# Designing an antibody Fv against a GIY-YIG nuclease family protein

The target was a GIY-YIG nuclease family protein from Spirochaetales, or possibly one domain of it. Its site consisted mostly of loops, with some strand and helix, and mixed acidic side chains with hydrophobic and aromatic ones.

Target sequence: MDYGISVQEKGEAVHYSIRWSPLELAERWSINAKVPAVAGVYEIYWMDDHNHLRMLSVGQTHYGGLRSEIRRLTDPELITDTKTKKTLEEQEIWFRYCPSHSPEIMADVVWYFKKTYFPENPGVEHSGRYRKIYMNESAPDKLIWVP

Starting Fv, heavy and light chains: VH: EVQLVQSGPELKKPGASVKVSCKASGYSFKELILNWVRQAPGQGLEWMGWIRAYKDVPTYADDFKGRFVFSLDTSVSTAYLQISSLKAEDTAVYYCERIMPYYNWGQGTLVTVSS VL: DIQVTQSPSSLSASVGDRVTITCITSTDIYKALNWYQQKPGKVPKLLISGASFLLPGVPSRFSGSGSGTDFTLTISSLQPEDVATYYCLQAYDIPYTFGQGTKVEIK

Structures and binding effects alike were computed, not measured. Numbering is sequential along each chain, and residues belong to the target unless labelled heavy-chain or light-chain. Each trial was made on, and compared with, the working design, meaning the best so far.

## Trial 1

Light-chain serine 49 was changed to arginine and phenylalanine 53 to leucine. The serine had rested against Lys142, while the phenylalanine had no steady contact. The calculation disfavored the pair, which was dropped. No reliable pose emerged; arginine may have been repelled by the lysine, but neither mutation was tested alone.

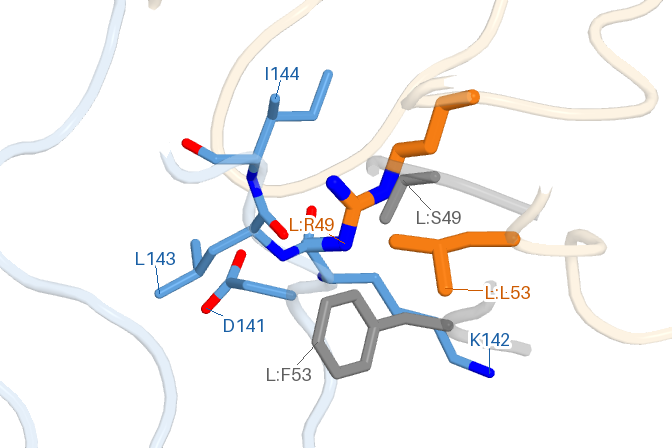
Light-chain serine 49 to arginine and phenylalanine 53 to leucine near Asp141 to Ile144, with old side chains gray, new ones orange and target residues blue. Dashes in these pictures mark polar contacts in a single prediction; a bond that most other predictions lack is treated as absent in the text.

## Trial 2

Light-chain isoleucine 94, packed against His50 from CDR-L3, was mutated to aspartate. This was predicted to impair binding and was discarded. The complex could not be modelled with confidence. A short, charged side chain plausibly made a poor substitute for hydrocarbon against the histidine ring.

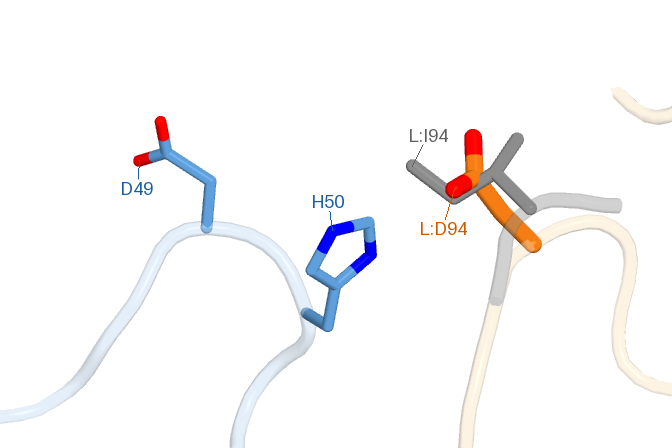
Light-chain isoleucine 94 to aspartate beside Asp49 and His50.

## Trial 3

Heavy-chain tyrosine 27 went to tryptophan, heavy-chain tyrosine 103 to alanine, and light-chain tyrosine 96 to threonine. The first had grazed Glu24 and Lys34. The second had packed on Asp141 and Lys142 and hydrogen-bonded to the backbone of Lys142 and Leu143, and the third had bonded to the His50 backbone.

Predicted binding was essentially unchanged, so the working design stood. The tryptophan remained peripheral, the alanine touched only Lys142, and the threonine lost contact, suggesting that those hydrogen bonds were dispensable here.

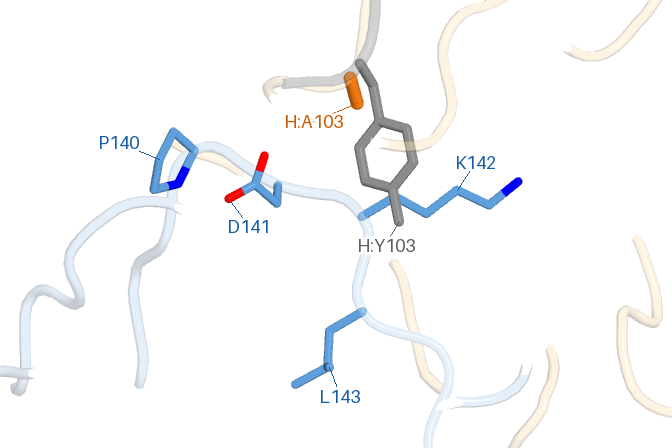
Heavy-chain tyrosine 103 to alanine beside Pro140 to Leu143.

## Trial 4

In CDR-H3, heavy-chain methionine 100, which lay against Leu23, Met47 and Trp94, became phenylalanine. The calculation showed no clear preference, and methionine stayed. The ring met the same residues, apparently an even exchange of hydrophobic groups.

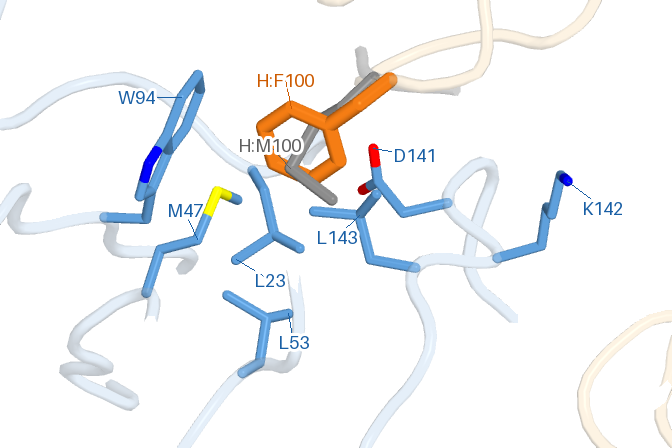
Heavy-chain methionine 100 to phenylalanine among Leu23, Met47, Leu53 and Trp94.

## Trial 5

Light-chain tyrosine 92, only brushing His50, His52 and Val146, was cut back to alanine. The mutation was predicted to destabilize the complex and was rejected. No dependable pose was found, and such slight contacts did not explain the loss.

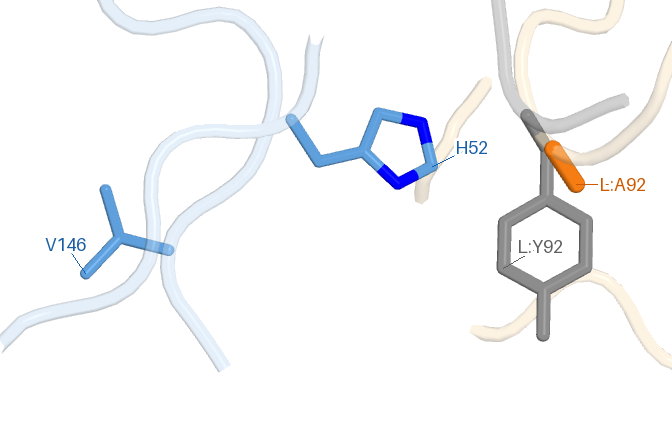
Light-chain tyrosine 92 to alanine near His52 and Val146.

## Trial 6

Light-chain tyrosine 96, hydrogen-bonded to the His50 backbone, was mutated to leucine. Modelled binding held level, and the mutation was not kept. Leucine made no lasting contact, so the bond again seemed to contribute little.

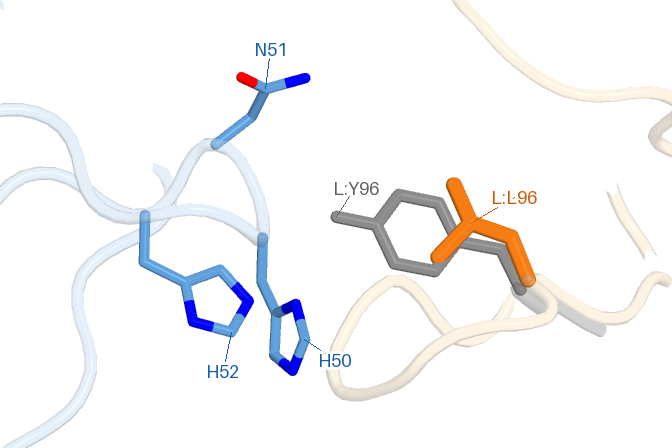
Light-chain tyrosine 96 to leucine near His50, Asn51 and His52.

## Trial 7

Heavy-chain tyrosine 27, at the edge of the site, went to phenylalanine, and heavy-chain glutamate 31 to leucine. The glutamate had packed on Glu24, Leu25 and Trp94 and hydrogen-bonded to the Leu25 backbone, with its charge close to that of Glu24.

The pair was computed to be neutral and was set aside. The phenylalanine had no stable contact, while the leucine still met Leu25 and Trp94. Relief from repulsion may have offset the lost hydrogen bond.

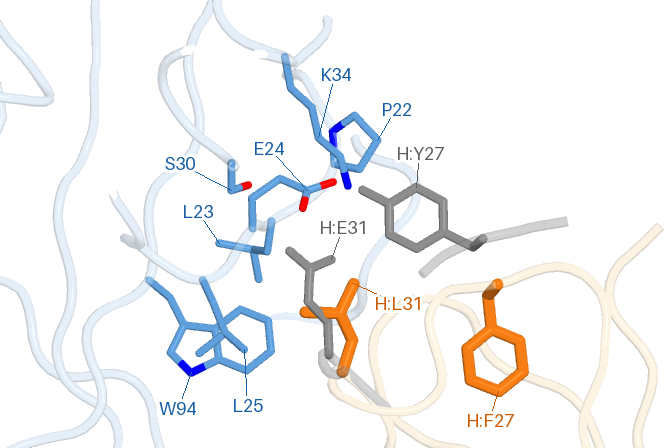
Heavy-chain glutamate 31 to leucine and tyrosine 27 to phenylalanine near Glu24, Leu25, Lys34 and Trp94.

## Trial 8

Light-chain aspartate 93, which hydrogen-bonded to His50, became asparagine. Predicted binding scarcely moved, and aspartate was retained. Asparagine packed on His50 instead, and light-chain Ile94 gained a backbone hydrogen bond to it, perhaps compensating.

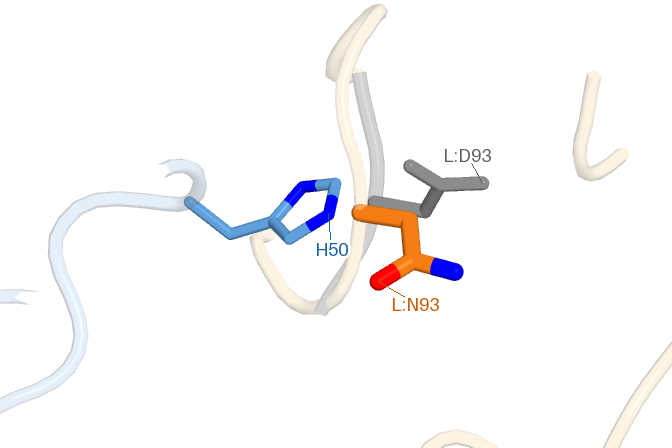
Light-chain aspartate 93 to asparagine beside His50.

## Trial 9

Heavy-chain tyrosine 54 went to glycine, light-chain alanine 32 to valine, and light-chain isoleucine 94 to arginine. The tyrosine had lain against Leu25 and Glu92, the alanine had skimmed His52 and Ile144, and the isoleucine had packed on His50.

The set was predicted to diminish binding and was dropped. No trustworthy pose resulted. Losing the ring or again placing a charge at light-chain 94 could have been responsible.

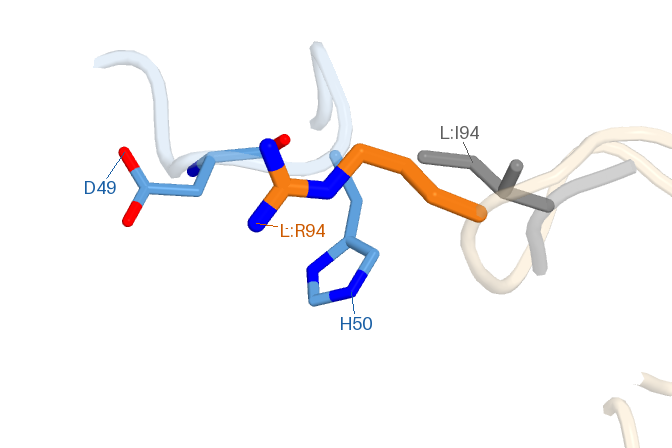
Light-chain isoleucine 94 to arginine near Asp49 and His50.

## Trial 10

Heavy-chain proline 101 was changed to glutamine and light-chain aspartate 93 to lysine. The proline had only grazed Leu23 and Asp141; the aspartate had hydrogen-bonded to His50. The calculation strongly favored the pair, which entered the working design.

The glutamine hydrogen-bonded to the Leu23 backbone, something proline's side chain cannot do. The lysine packed on His50, and light-chain Ile94 gained a backbone bond there. Asparagine at light-chain 93 had made similar contacts without predicted benefit, which hinted at the glutamine, although lysine's charge may also have suited this acidic site.

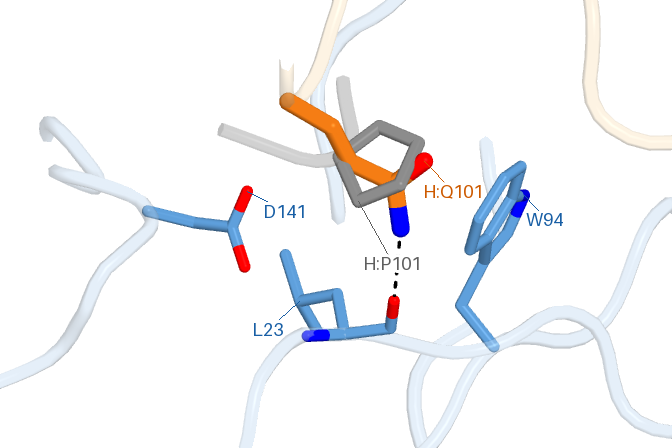
Heavy-chain proline 101 to glutamine among Leu23, Trp94 and Asp141.

## Trial 11

Heavy-chain glutamate 31 went to arginine, heavy-chain isoleucine 99 to threonine, and light-chain tyrosine 96 to tryptophan. The glutamate had engaged Leu25 and Trp94, the isoleucine had brushed Asn51, and the tyrosine had bonded to the His50 backbone. Together the mutations were predicted to impair binding, and none was kept.

The arginine formed a salt bridge with Glu24 and bonded to the Leu23 backbone, but left Leu25 and Trp94. The threonine still brushed Asn51, and the tryptophan packed on it. Lost packing at heavy-chain 31 may have outweighed the new charge pair, or the tryptophan may have been too bulky.

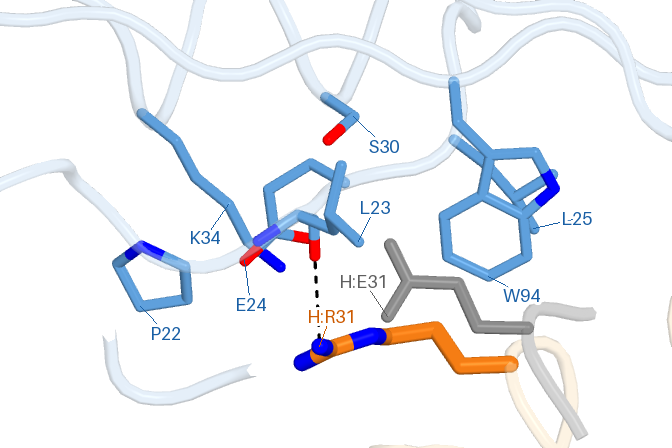
Heavy-chain glutamate 31 to arginine near Leu23, Glu24, Leu25 and Trp94.

## Trial 12

Heavy-chain methionine 100, now against Met47, Leu53 and Trp94, was again mutated to phenylalanine. It was predicted to stabilize the complex and was carried forward. The ring kept those partners and also reached Leu23, probably filling the hydrophobic patch better. The same mutation had been neutral in trial 4, so its value seemingly depended on context, perhaps on the adjacent heavy-chain Gln101.

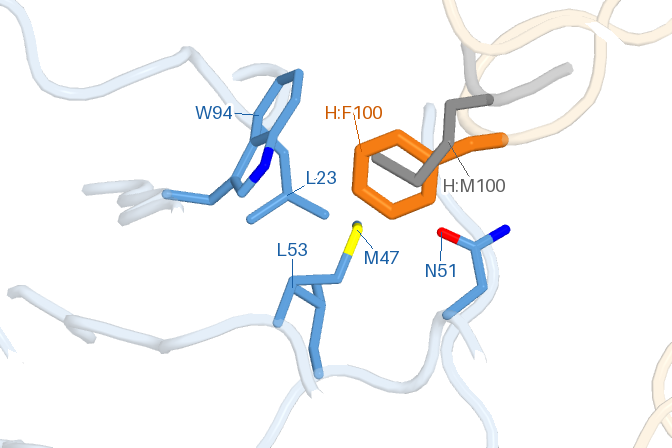
Heavy-chain methionine 100 to phenylalanine among Leu23, Met47, Leu53 and Trp94.

## Trial 13

Heavy-chain glutamate 31 became isoleucine and light-chain glycine 50 became alanine. The glutamate had bonded to the Leu25 backbone and packed on Trp94; the glycine had just reached Ile144. The pair was disfavored by the calculation and discarded.

The isoleucine lost steady contact, and the alanine merely grazed Leu143. Unlike leucine earlier, isoleucine did not preserve the packing, a possible cause, though the alanine could not be excluded.

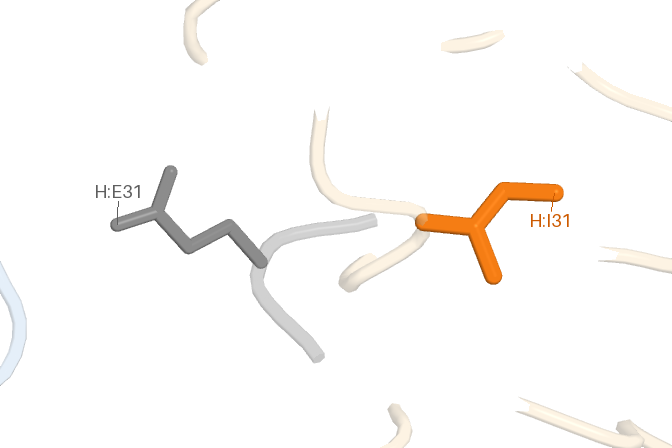
Heavy-chain glutamate 31 to isoleucine, with the old binder laid onto the new pose and no target residue close enough to draw.

## Trial 14

Heavy-chain tyrosine 54 went to phenylalanine, along with light-chain tyrosine 30 to arginine, glycine 50 to histidine and isoleucine 94 to phenylalanine. The old residues had met, respectively, Leu25 and Glu92, Pro147, Ile144 (faintly) and His50. The combination was predicted to diminish binding sharply and was rejected.

Heavy-chain Phe54 kept its partners and added Glu27. However, light-chain Arg30 lost Pro147, light-chain His50 only skimmed the target's C-terminus, and light-chain Phe94 kept the backbone bond to the target's His50 without the packing. The light-chain losses were the likelier cause.

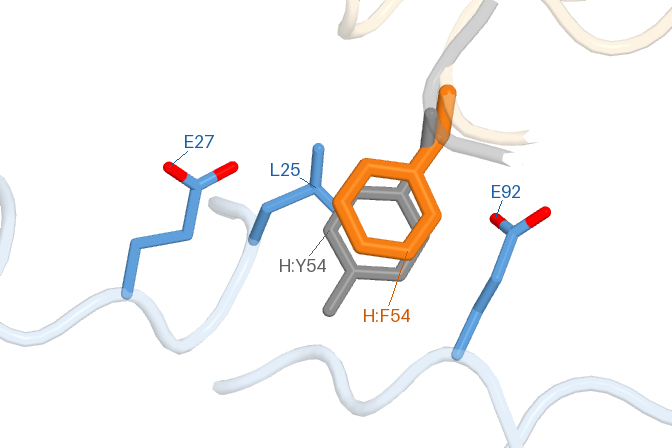
Heavy-chain tyrosine 54 to phenylalanine beside Leu25, Glu27 and Glu92.

## Trial 15

Light-chain alanine 32, in faint contact with His52 and Ile144, was enlarged to phenylalanine. The calculation was indifferent, so alanine stayed. The ring packed on His52, Ile144 and Val146, but light-chain Tyr92 shifted from Val146 to His52, so contacts may partly have been redistributed.

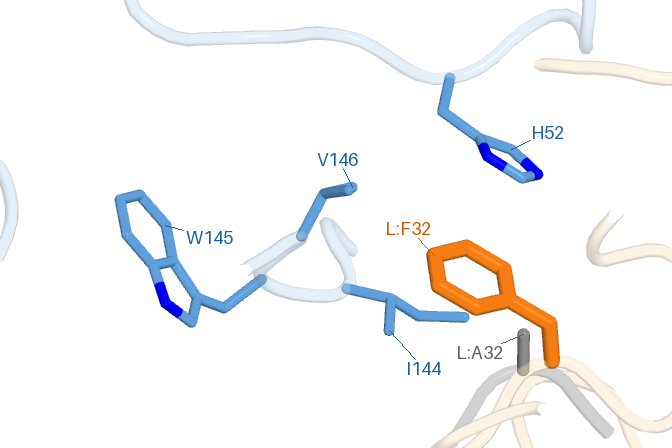
Light-chain alanine 32 to phenylalanine among His52, Ile144, Trp145 and Val146.

## Trial 16

Heavy-chain lysine 55 went to arginine, heavy-chain valine 57 to lysine, and light-chain alanine 91 to tyrosine. The old lysine had hydrogen-bonded to the Glu90 backbone, the valine had no regular partner, and the alanine's backbone had bonded to His52. The set was predicted to boost binding and became part of the working design.

The arginine bonded to the Gln91 backbone, while the new lysine made no steady contact. The tyrosine kept the backbone bond and added packing on His52 and Ile144. Heavy-chain Arg52 also gained a hydrogen bond to Asn51 and packing on Glu92. Extra packing and positive charge could both have helped.

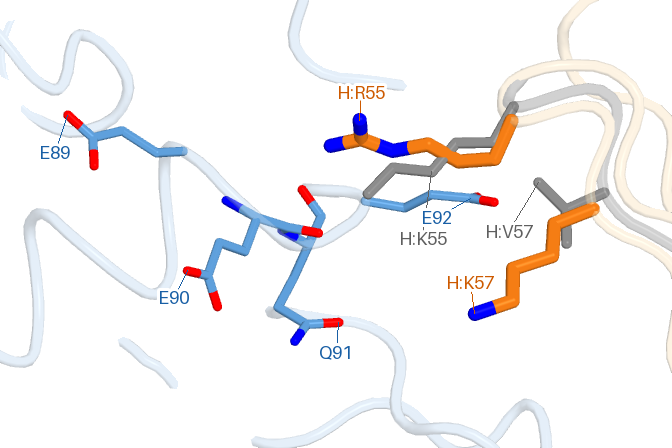
Heavy-chain lysine 55 to arginine and valine 57 to lysine near Glu89 to Glu92.

## Trial 17

Heavy-chain alanine 53 went to valine and proline 58 to lysine, while light-chain alanine 32 went to phenylalanine and serine 52 to aspartate. Of these, only the light-chain alanine had touched the target, brushing His52 and Ile144. The mutations were predicted to improve binding and were kept.

The phenylalanine again packed on His52, Ile144 and Val146, as light-chain Tyr91 left Ile144 and light-chain Tyr92 left Val146. Heavy-chain Ile33 gained Asn51. The other new residues had no steady contacts, and the phenylalanine alone had been neutral earlier, so the contacts did not fully explain the gain.

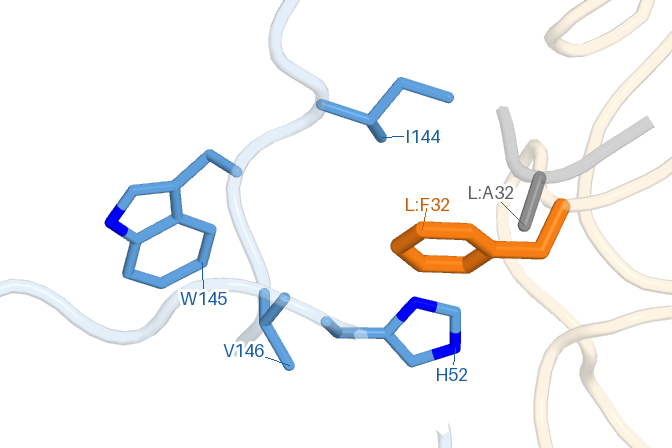
Light-chain alanine 32 to phenylalanine beside His52, Ile144, Trp145 and Val146.

## The final design and what the target wants

The best design combined the mutations of trials 10, 12, 16 and 17. It was strongly favored over the start by the calculation, and its modelled interface was confident.

Final Fv: VH: EVQLVQSGPELKKPGASVKVSCKASGYSFKELILNWVRQAPGQGLEWMGWIRVYRDKKTYADDFKGRFVFSLDTSVSTAYLQISSLKAEDTAVYYCERIFQYYNWGQGTLVTVSS VL: DIQVTQSPSSLSASVGDRVTITCITSTDIYKFLNWYQQKPGKVPKLLISGADFLLPGVPSRFSGSGSGTDFTLTISSLQPEDVATYYCLQYYKIPYTFGQGTKVEIK

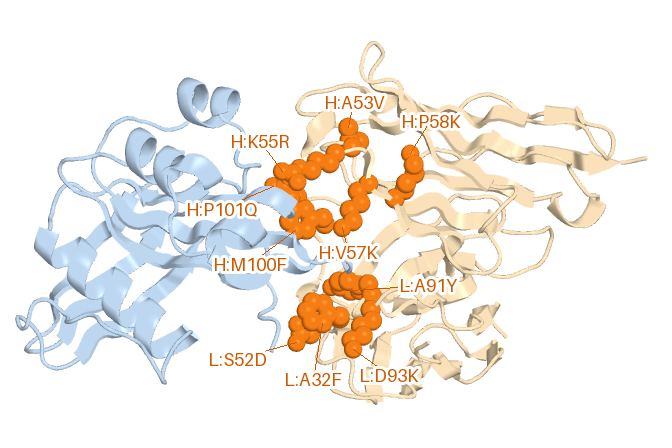
The final complex, with the target pale blue, the binder pale orange and side chains differing from the start as orange spheres.

The predictions favored phenylalanine at heavy-chain 100, on the hydrophobic patch of Met47, Leu53 and Trp94, when paired with glutamine at heavy-chain 101, which bonded to the Leu23 backbone and Asp141. Heavy-chain Glu31 and Tyr54 covered Leu25.

They also favored designs with a basic heavy-chain rim. In the final model, heavy-chain Lys30, Arg52 and Lys57 formed salt bridges with Glu27, Glu92 and Asp49, respectively, and heavy-chain Arg55 bonded to the backbone of Glu89 and Glu90. None of these was tested alone.

On the light chain, the favored design placed Lys93 and Ile94 against the target's His50, and aromatic rings at 30, 32 and 91 against His52 and the C-terminal stretch.

The calculations argued against aspartate at light-chain 94 and alanine at light-chain 92. Less directly, they discouraged other replacements of light-chain Ile94, and mutations that gave up packing at heavy-chain 31 or 54 or light-chain 30, even where a salt bridge was gained.